# Fitting a minibinder to a DUF302 protein

A protein surface that mixes hydrocarbon with charge poses two problems at once: a binder must cover the greasy parts while leaving the polar groups with partners or water. Such a site lies on the DUF302 domain-containing protein of Sulfobacillus benefaciens, and our starting point is a 63-residue helical minibinder. Every complex described here is a model, and every outcome is a prediction drawn from those models, with nothing measured.

Target sequence: MRGRGCKGMDKPFVVYEVPANPDIAVDQLTSVITSRKLVQYLVVNHRRDMTDNGVVDPPWAYTVIFGNPGAGAKFMATSPRVVSDLPVRIGIHGDAHRSVLVYHRMEHLLGLHDERLLVAGKAVDQLVEDLCQTVGGQVLEDELQ

Starting binder: MSKRKRELAEEIERLREMIPEGKEDYKMLKSYGASEDALEEFLEFIEDIKKKLKKKEKELEEE

The binder's first helix presents M18, D25, L29 and Y32, a loop supplies S35, and the second helix adds A38, E41, F42 and F45. Most face a helical stretch of the target from V119 to D130. Each candidate edits the running best, initially this starting design, and is compared with it.

1. G to Y at position 22 and I to M at position 49 are predicted to be very harmful. The original residues, one on each helix, only graze the target's V119. A tyrosine ring may not fit where glycine was, but the candidate cannot be placed reliably on the target, so this is an inference.

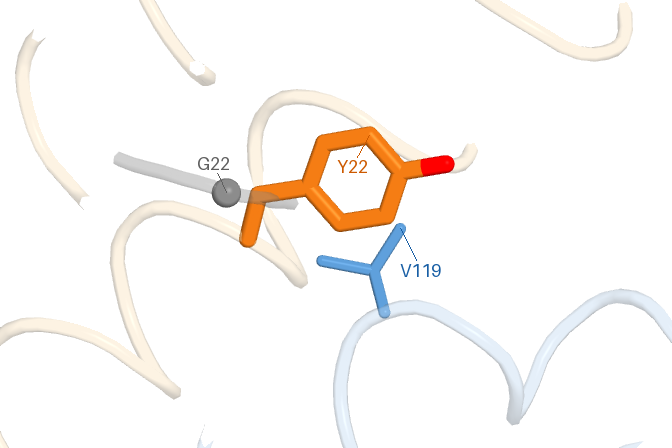
G to Y at position 22 near the target's V119, with the old side chain gray, the new one orange and target residues blue. These views use one predicted model apiece and draw its polar contacts as dashes; the description keeps to bonds found in a majority of the models.

2. With A to V at position 38 and F to A at position 42, the modelled interface deteriorates sharply. A38 rests against the target's D130, while F42 spans its V119, K122, A123 and Q126. No dependable arrangement emerges. Removing such a well-connected ring plausibly leaves a hollow, though the valine could also contribute.

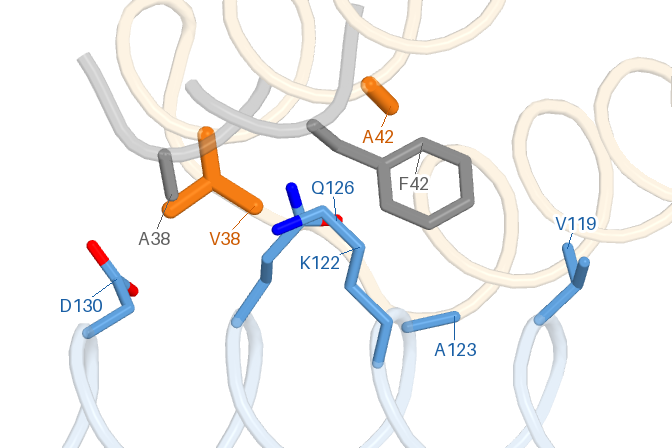
F to A at position 42 and A to V at position 38, with the target's V119, K122, A123, Q126 and D130.

3. R to D at position 14, E to A at position 21 and S to Q at position 35 are predicted to diminish binding. The new contacts are uncertain. S35 originally hydrogen-bonds to the target's D130, which a longer glutamine may do less well, and D14 would put an acid near the target's acidic E115. E21 has only marginal contacts to lose.

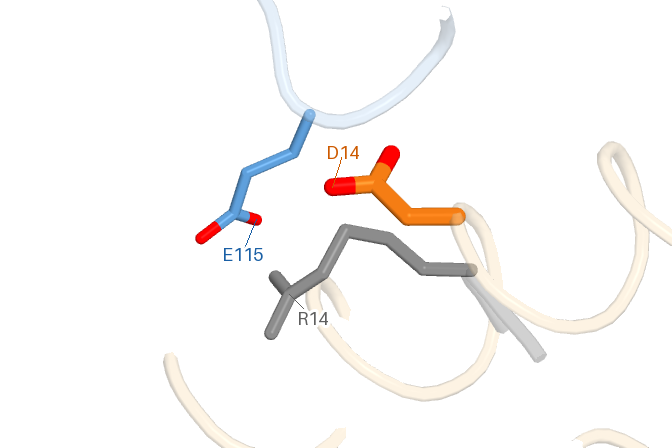
R to D at position 14, near the target's E115.

4. A to L at position 38 and F to V at position 45 are predicted to destabilize the complex severely. F45 covers the target's V119 and K122, a reach valine probably lacks, while leucine brings greasy bulk toward the target's D130. Without a trustworthy model, the two effects cannot be separated.

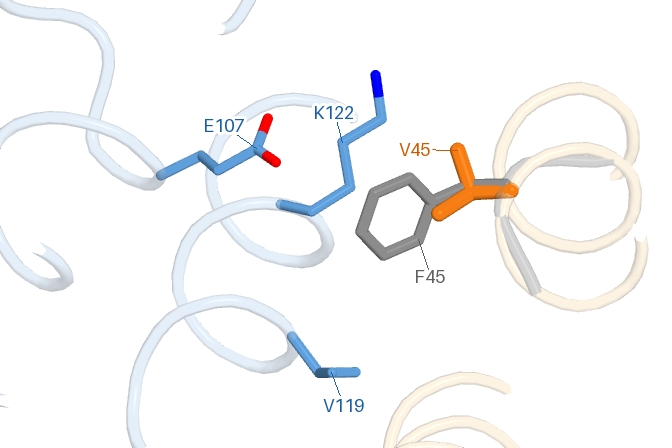
F to V at position 45, overlaid on the earlier design's pose, with the target's E107, V119 and K122.

5. The candidate with E to Y at position 21, F to L at position 42 and F to W at position 45 is expected to be a much weaker binder. Its placement is unresolved. Both phenylalanines around the target's V119 and K122 give way to other hydrophobic residues, hinting that shape matters as well as greasiness.

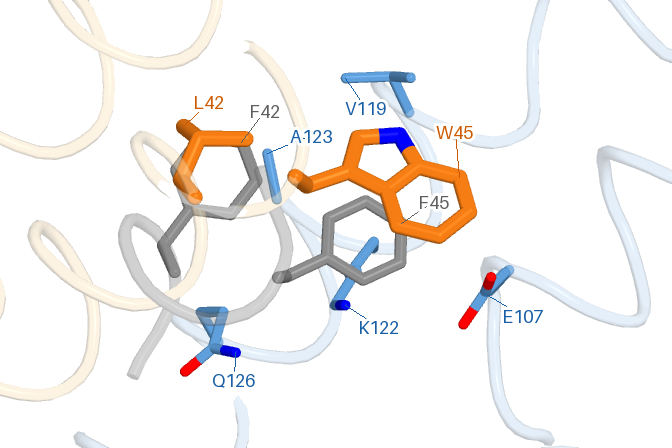
F to W at position 45 and F to L at position 42, with the target's E107, V119, K122, A123 and Q126.

6. L to Q at position 29 and F to K at position 42 are predicted to diminish binding greatly. L29 lies against the target's A123, Q126 and L127, sharing the first two with F42. The model settles on no clear arrangement. Burying an amide and a charge here would likely be costly, especially beside the target's positive K122.

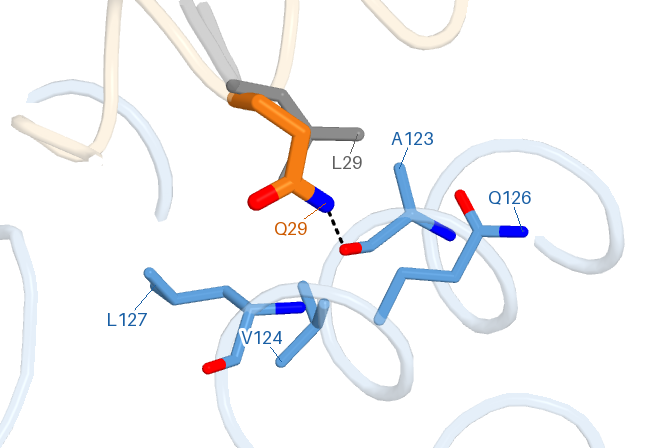
L to Q at position 29, with the target's A123, V124, Q126 and L127.

7. After L to M at position 29 and S to D at position 35, the modelled interface deteriorates badly. Methionine keeps the hydrophobic character, but aspartate replaces a hydrogen-bond donor to the target's D130 with a like charge. Repulsion is a reasonable guess, although the new contacts cannot be established.

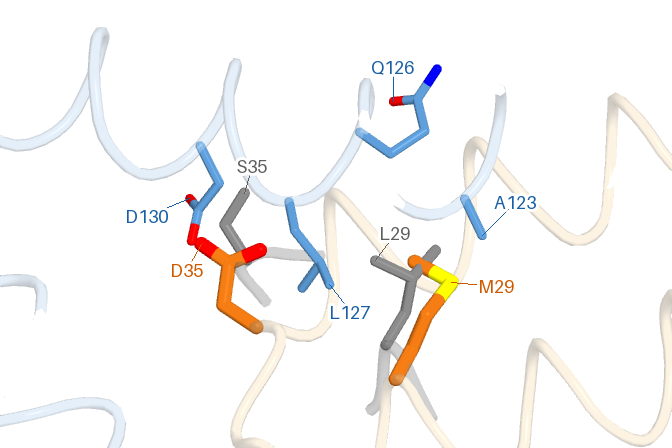
L to M at position 29 and S to D at position 35, with the target's A123, Q126, L127 and D130.

8. D to T at position 25 and A to G at position 34 are predicted to be very harmful. D25 touches the target's V119, A120 and A123 and hydrogen-bonds to the A120 backbone, while A34 skims its R36 and D130. Branched threonine may fit poorly and glycine may loosen the loop, but no firm model confirms either.

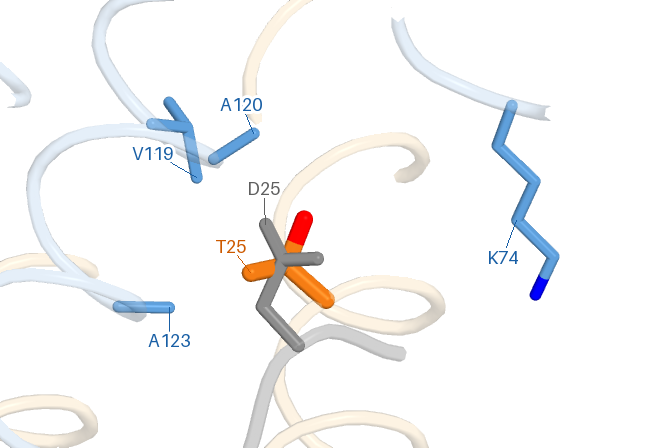
D to T at position 25, with the target's K74, V119, A120 and A123.

9. E to N at position 21 and A to G at position 34 are predicted to destabilize the complex. Both positions stay peripheral. Elsewhere, the binder's E41 gains a salt bridge to the target's K122, and M18 and I46 gain contacts, but A38 leaves the target's D130 and F42 leaves Q126. This shuffle does not clearly explain the loss.

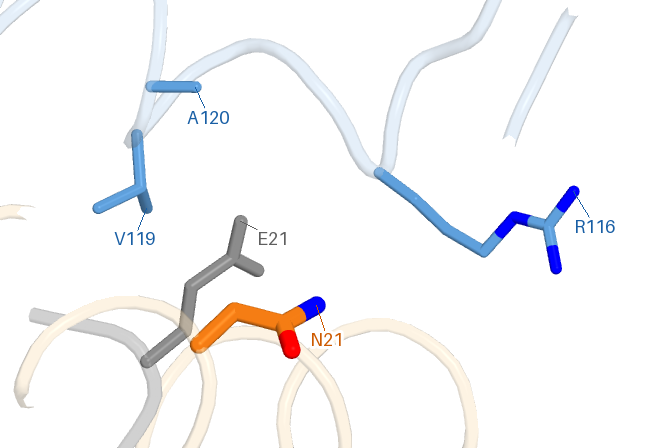
E to N at position 21, with the target's R116, V119 and A120.

10. R to Q at position 14, A to Q at position 38 and E to D at position 41 give what is expected to be a far weaker binder. E41 originally touches the target's Q126 and sits near its E129. Aspartate keeps that charge clash with less reach, and glutamine may crowd position 38. The complex is too uncertain to assign blame.

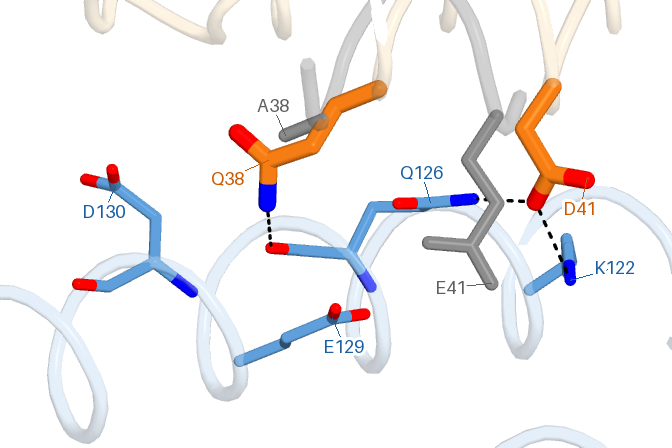
E to D at position 41 and A to Q at position 38, with the target's K122, Q126, E129 and D130.

11. M to L at position 28, Y to M at position 32 and A to L at position 38 are predicted to destabilize the complex greatly. M28 makes little contact, whereas Y32 nestles against the target's L38, N68 and L127 and hydrogen-bonds to N68. No convincing placement results. Leucine at position 38, shared with candidate 4, is a suspect.

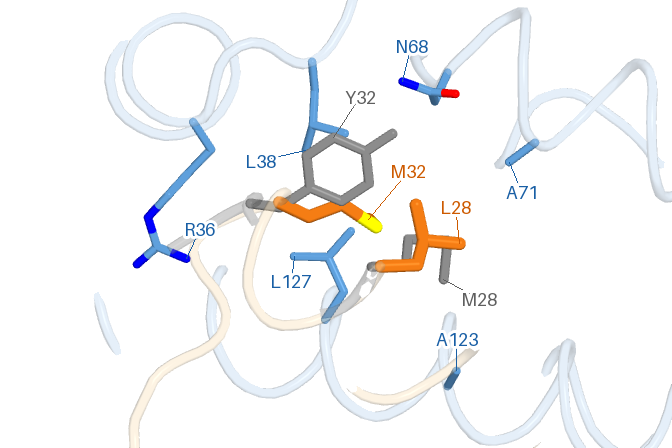
Y to M at position 32 and M to L at position 28, overlaid on the earlier design's pose near the target's L38, N68, A71 and L127.

12. M to L at position 28 and Y to F at position 32 are predicted to be harmless, with no real gain. L28 gives up faint contacts with the target's A71 and A123. F32 retains tyrosine's three neighbours without the hydrogen bond to the target's N68, so the hydroxyl appears dispensable. The starting design remains the running best.

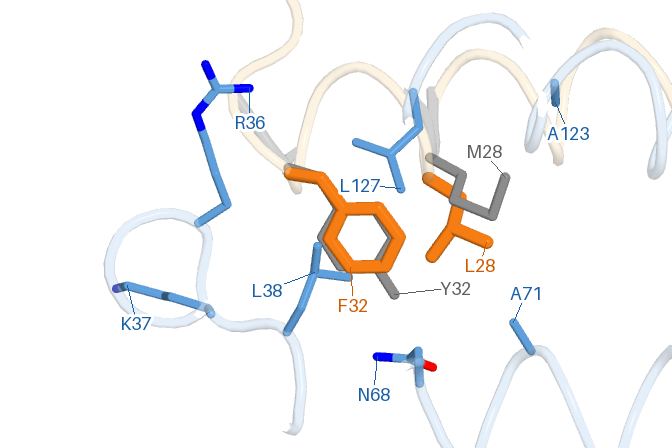
Y to F at position 32 and M to L at position 28, with target residues including L38, N68, A71 and L127.

13. G to L at position 22, D to I at position 25 and A to T at position 38 are predicted to diminish binding drastically. The pose is again undetermined. As in candidates 1 and 8, bulk at position 22 or branching at position 25 might crowd the approach to the target's V119 and A120.

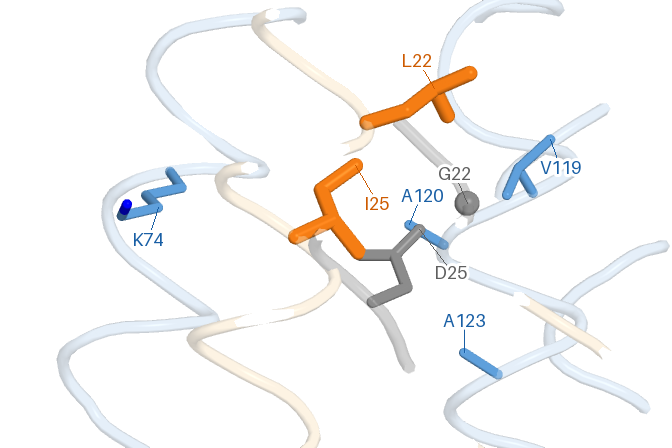
D to I at position 25 and G to L at position 22, with the target's K74, V119, A120 and A123.

14. With A to V at position 34 and A to N at position 38, the modelled interface improves greatly. V34 settles against the target's L127 and D130, filling space that alanine hardly reaches. N38 touches the target's E129 and hydrogen-bonds to D130 and Q133, its short amide apparently suiting this acidic patch. The binder's D25 loses its hydrogen bond, so that bond seems inessential. Neither edit is tested alone, and both enter the new running best.

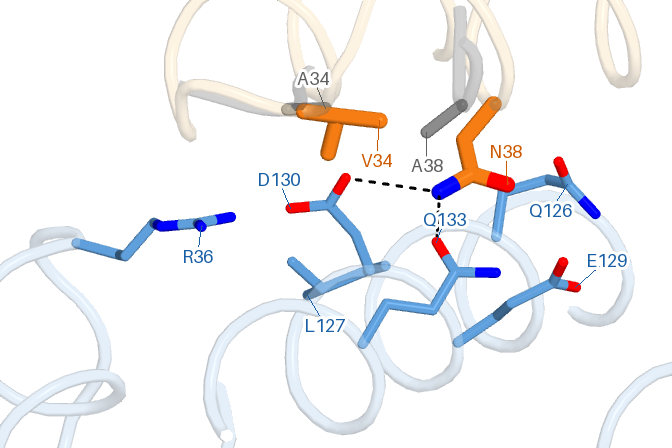
A to N at position 38 and A to V at position 34, with target residues including L127, E129, D130 and Q133.

15. D to N at position 25, V to G at position 34 and N to E at position 38 are predicted to be very harmful. No reliable complex forms in the model. Glycine removes the side chain that meets the target's L127, and glutamate would face its E129 and D130, probably trading hydrogen bonds for repulsion.

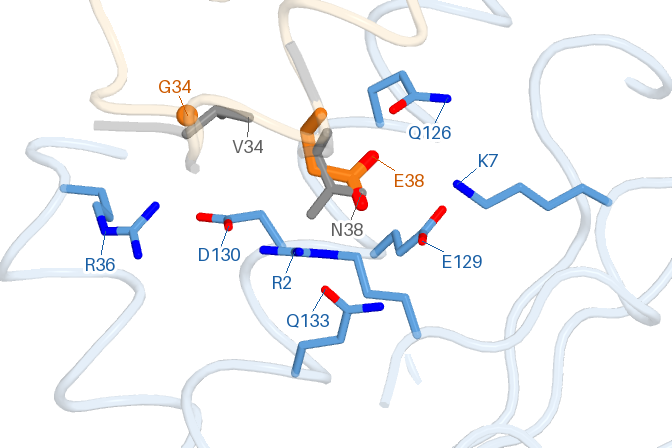
N to E at position 38 and V to G at position 34, with target residues including Q126, E129, D130 and Q133.

16. E to K at position 11, E to M at position 21 and F to Y at position 42 are predicted to boost binding. Position 11, previously without a steady partner, now forms a salt bridge with the target's E115. Position 21 shifts from the target's V119 to R116, which the binder's R14, E17 and M18 also come to touch. Y42 keeps the ring's contacts with the target's K122, A123 and Q126 and hydrogen-bonds to the V119 backbone. The three edits share the credit and carry forward into the running best.

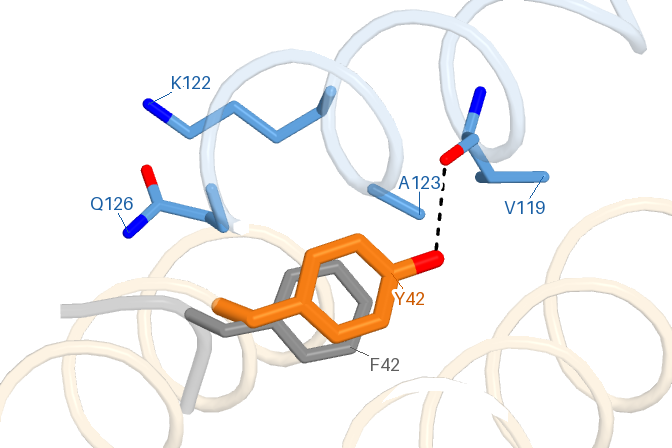
F to Y at position 42, with the target's V119, K122, A123 and Q126.

17. R to K at position 14 and Y to M at position 32 are predicted to leave binding about the same. K14 loses arginine's salt bridge to the target's E115 but stays against R116. M32 preserves the contacts with the target's L38, N68 and L127, suggesting that this spot needs no ring. Neither edit is kept.

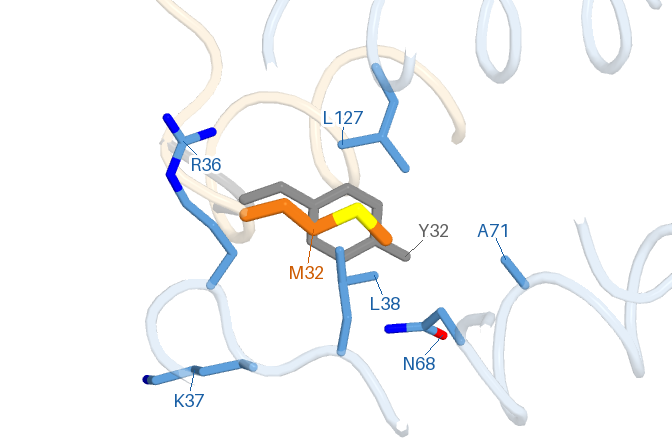
Y to M at position 32, with target residues including L38, N68 and L127.

18. The candidate with V to D at position 34 and F to Y at position 45 is expected to be a weaker binder. Y45 adds hydrogen bonds to the target's E107 and L118 backbone. However, D34 abandons the target's L127 and brings negative charge beside D130, while the binder's N38 loses its bonds to D130 and Q133. The disturbance around the loop plausibly outweighs the new bonds, and the running best stands.

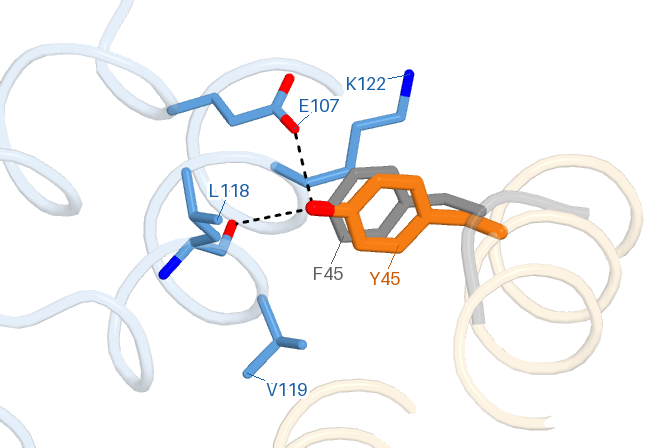
F to Y at position 45, with the target's E107, L118, V119 and K122.

19. Y to M at position 32 and E to N at position 41 are predicted to be harmless but no help. M32 again keeps tyrosine's neighbours. N41 gives up a salt bridge with the target's K122 and most contact with Q126, but also escapes the like charge of E129, so the effects may cancel. The running best is unchanged.

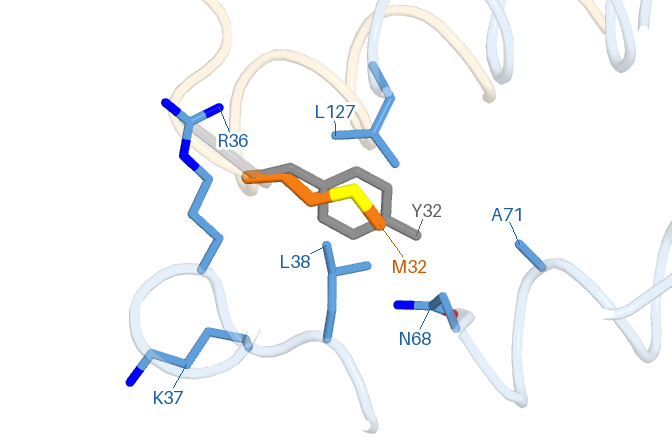
Y to M at position 32, with the target's R36, K37, L38, N68, A71 and L127.

The best design overall is candidate 16, which carries K11, M21, V34, N38 and Y42. Its modelled interface is confident, and it is expected to be a far stronger binder than the start.

Final binder: MSKRKRELAEKIERLREMIPMGKEDYKMLKSYGVSEDNLEEYLEFIEDIKKKLKKKEKELEEE

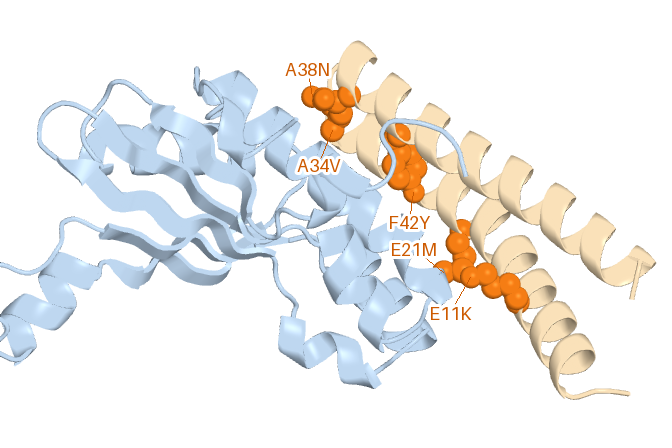
The whole final complex, with the target pale blue, the binder pale orange and side chains that differ from the start as orange spheres.

What does this target want? Because the edits come in groups, preferences at single positions are inferences. The predictions favor a hydrophobic centre over the target's V119, A123 and L127, with binder M18 and L29, tyrosine or phenylalanine at position 42, and phenylalanine at position 45. Position 32 accepts tyrosine, phenylalanine or methionine.

Around the target's D130, they favor compact, uncharged binder residues: valine at position 34 for contact, with serine at 35 and asparagine at 38 for hydrogen bonds. Toward the target's E115 and R116, they favor complementary charges, supplied by the binder's K11, R14 and E17, with M21 alongside. Positions 14 and 41 allow some latitude.

The predictions argue against acids at binder positions 34, 35 and 38, greasy or longer side chains at 38, loss of the rings at 42 and 45, bulk at 22 and branching next to the backbone at 25.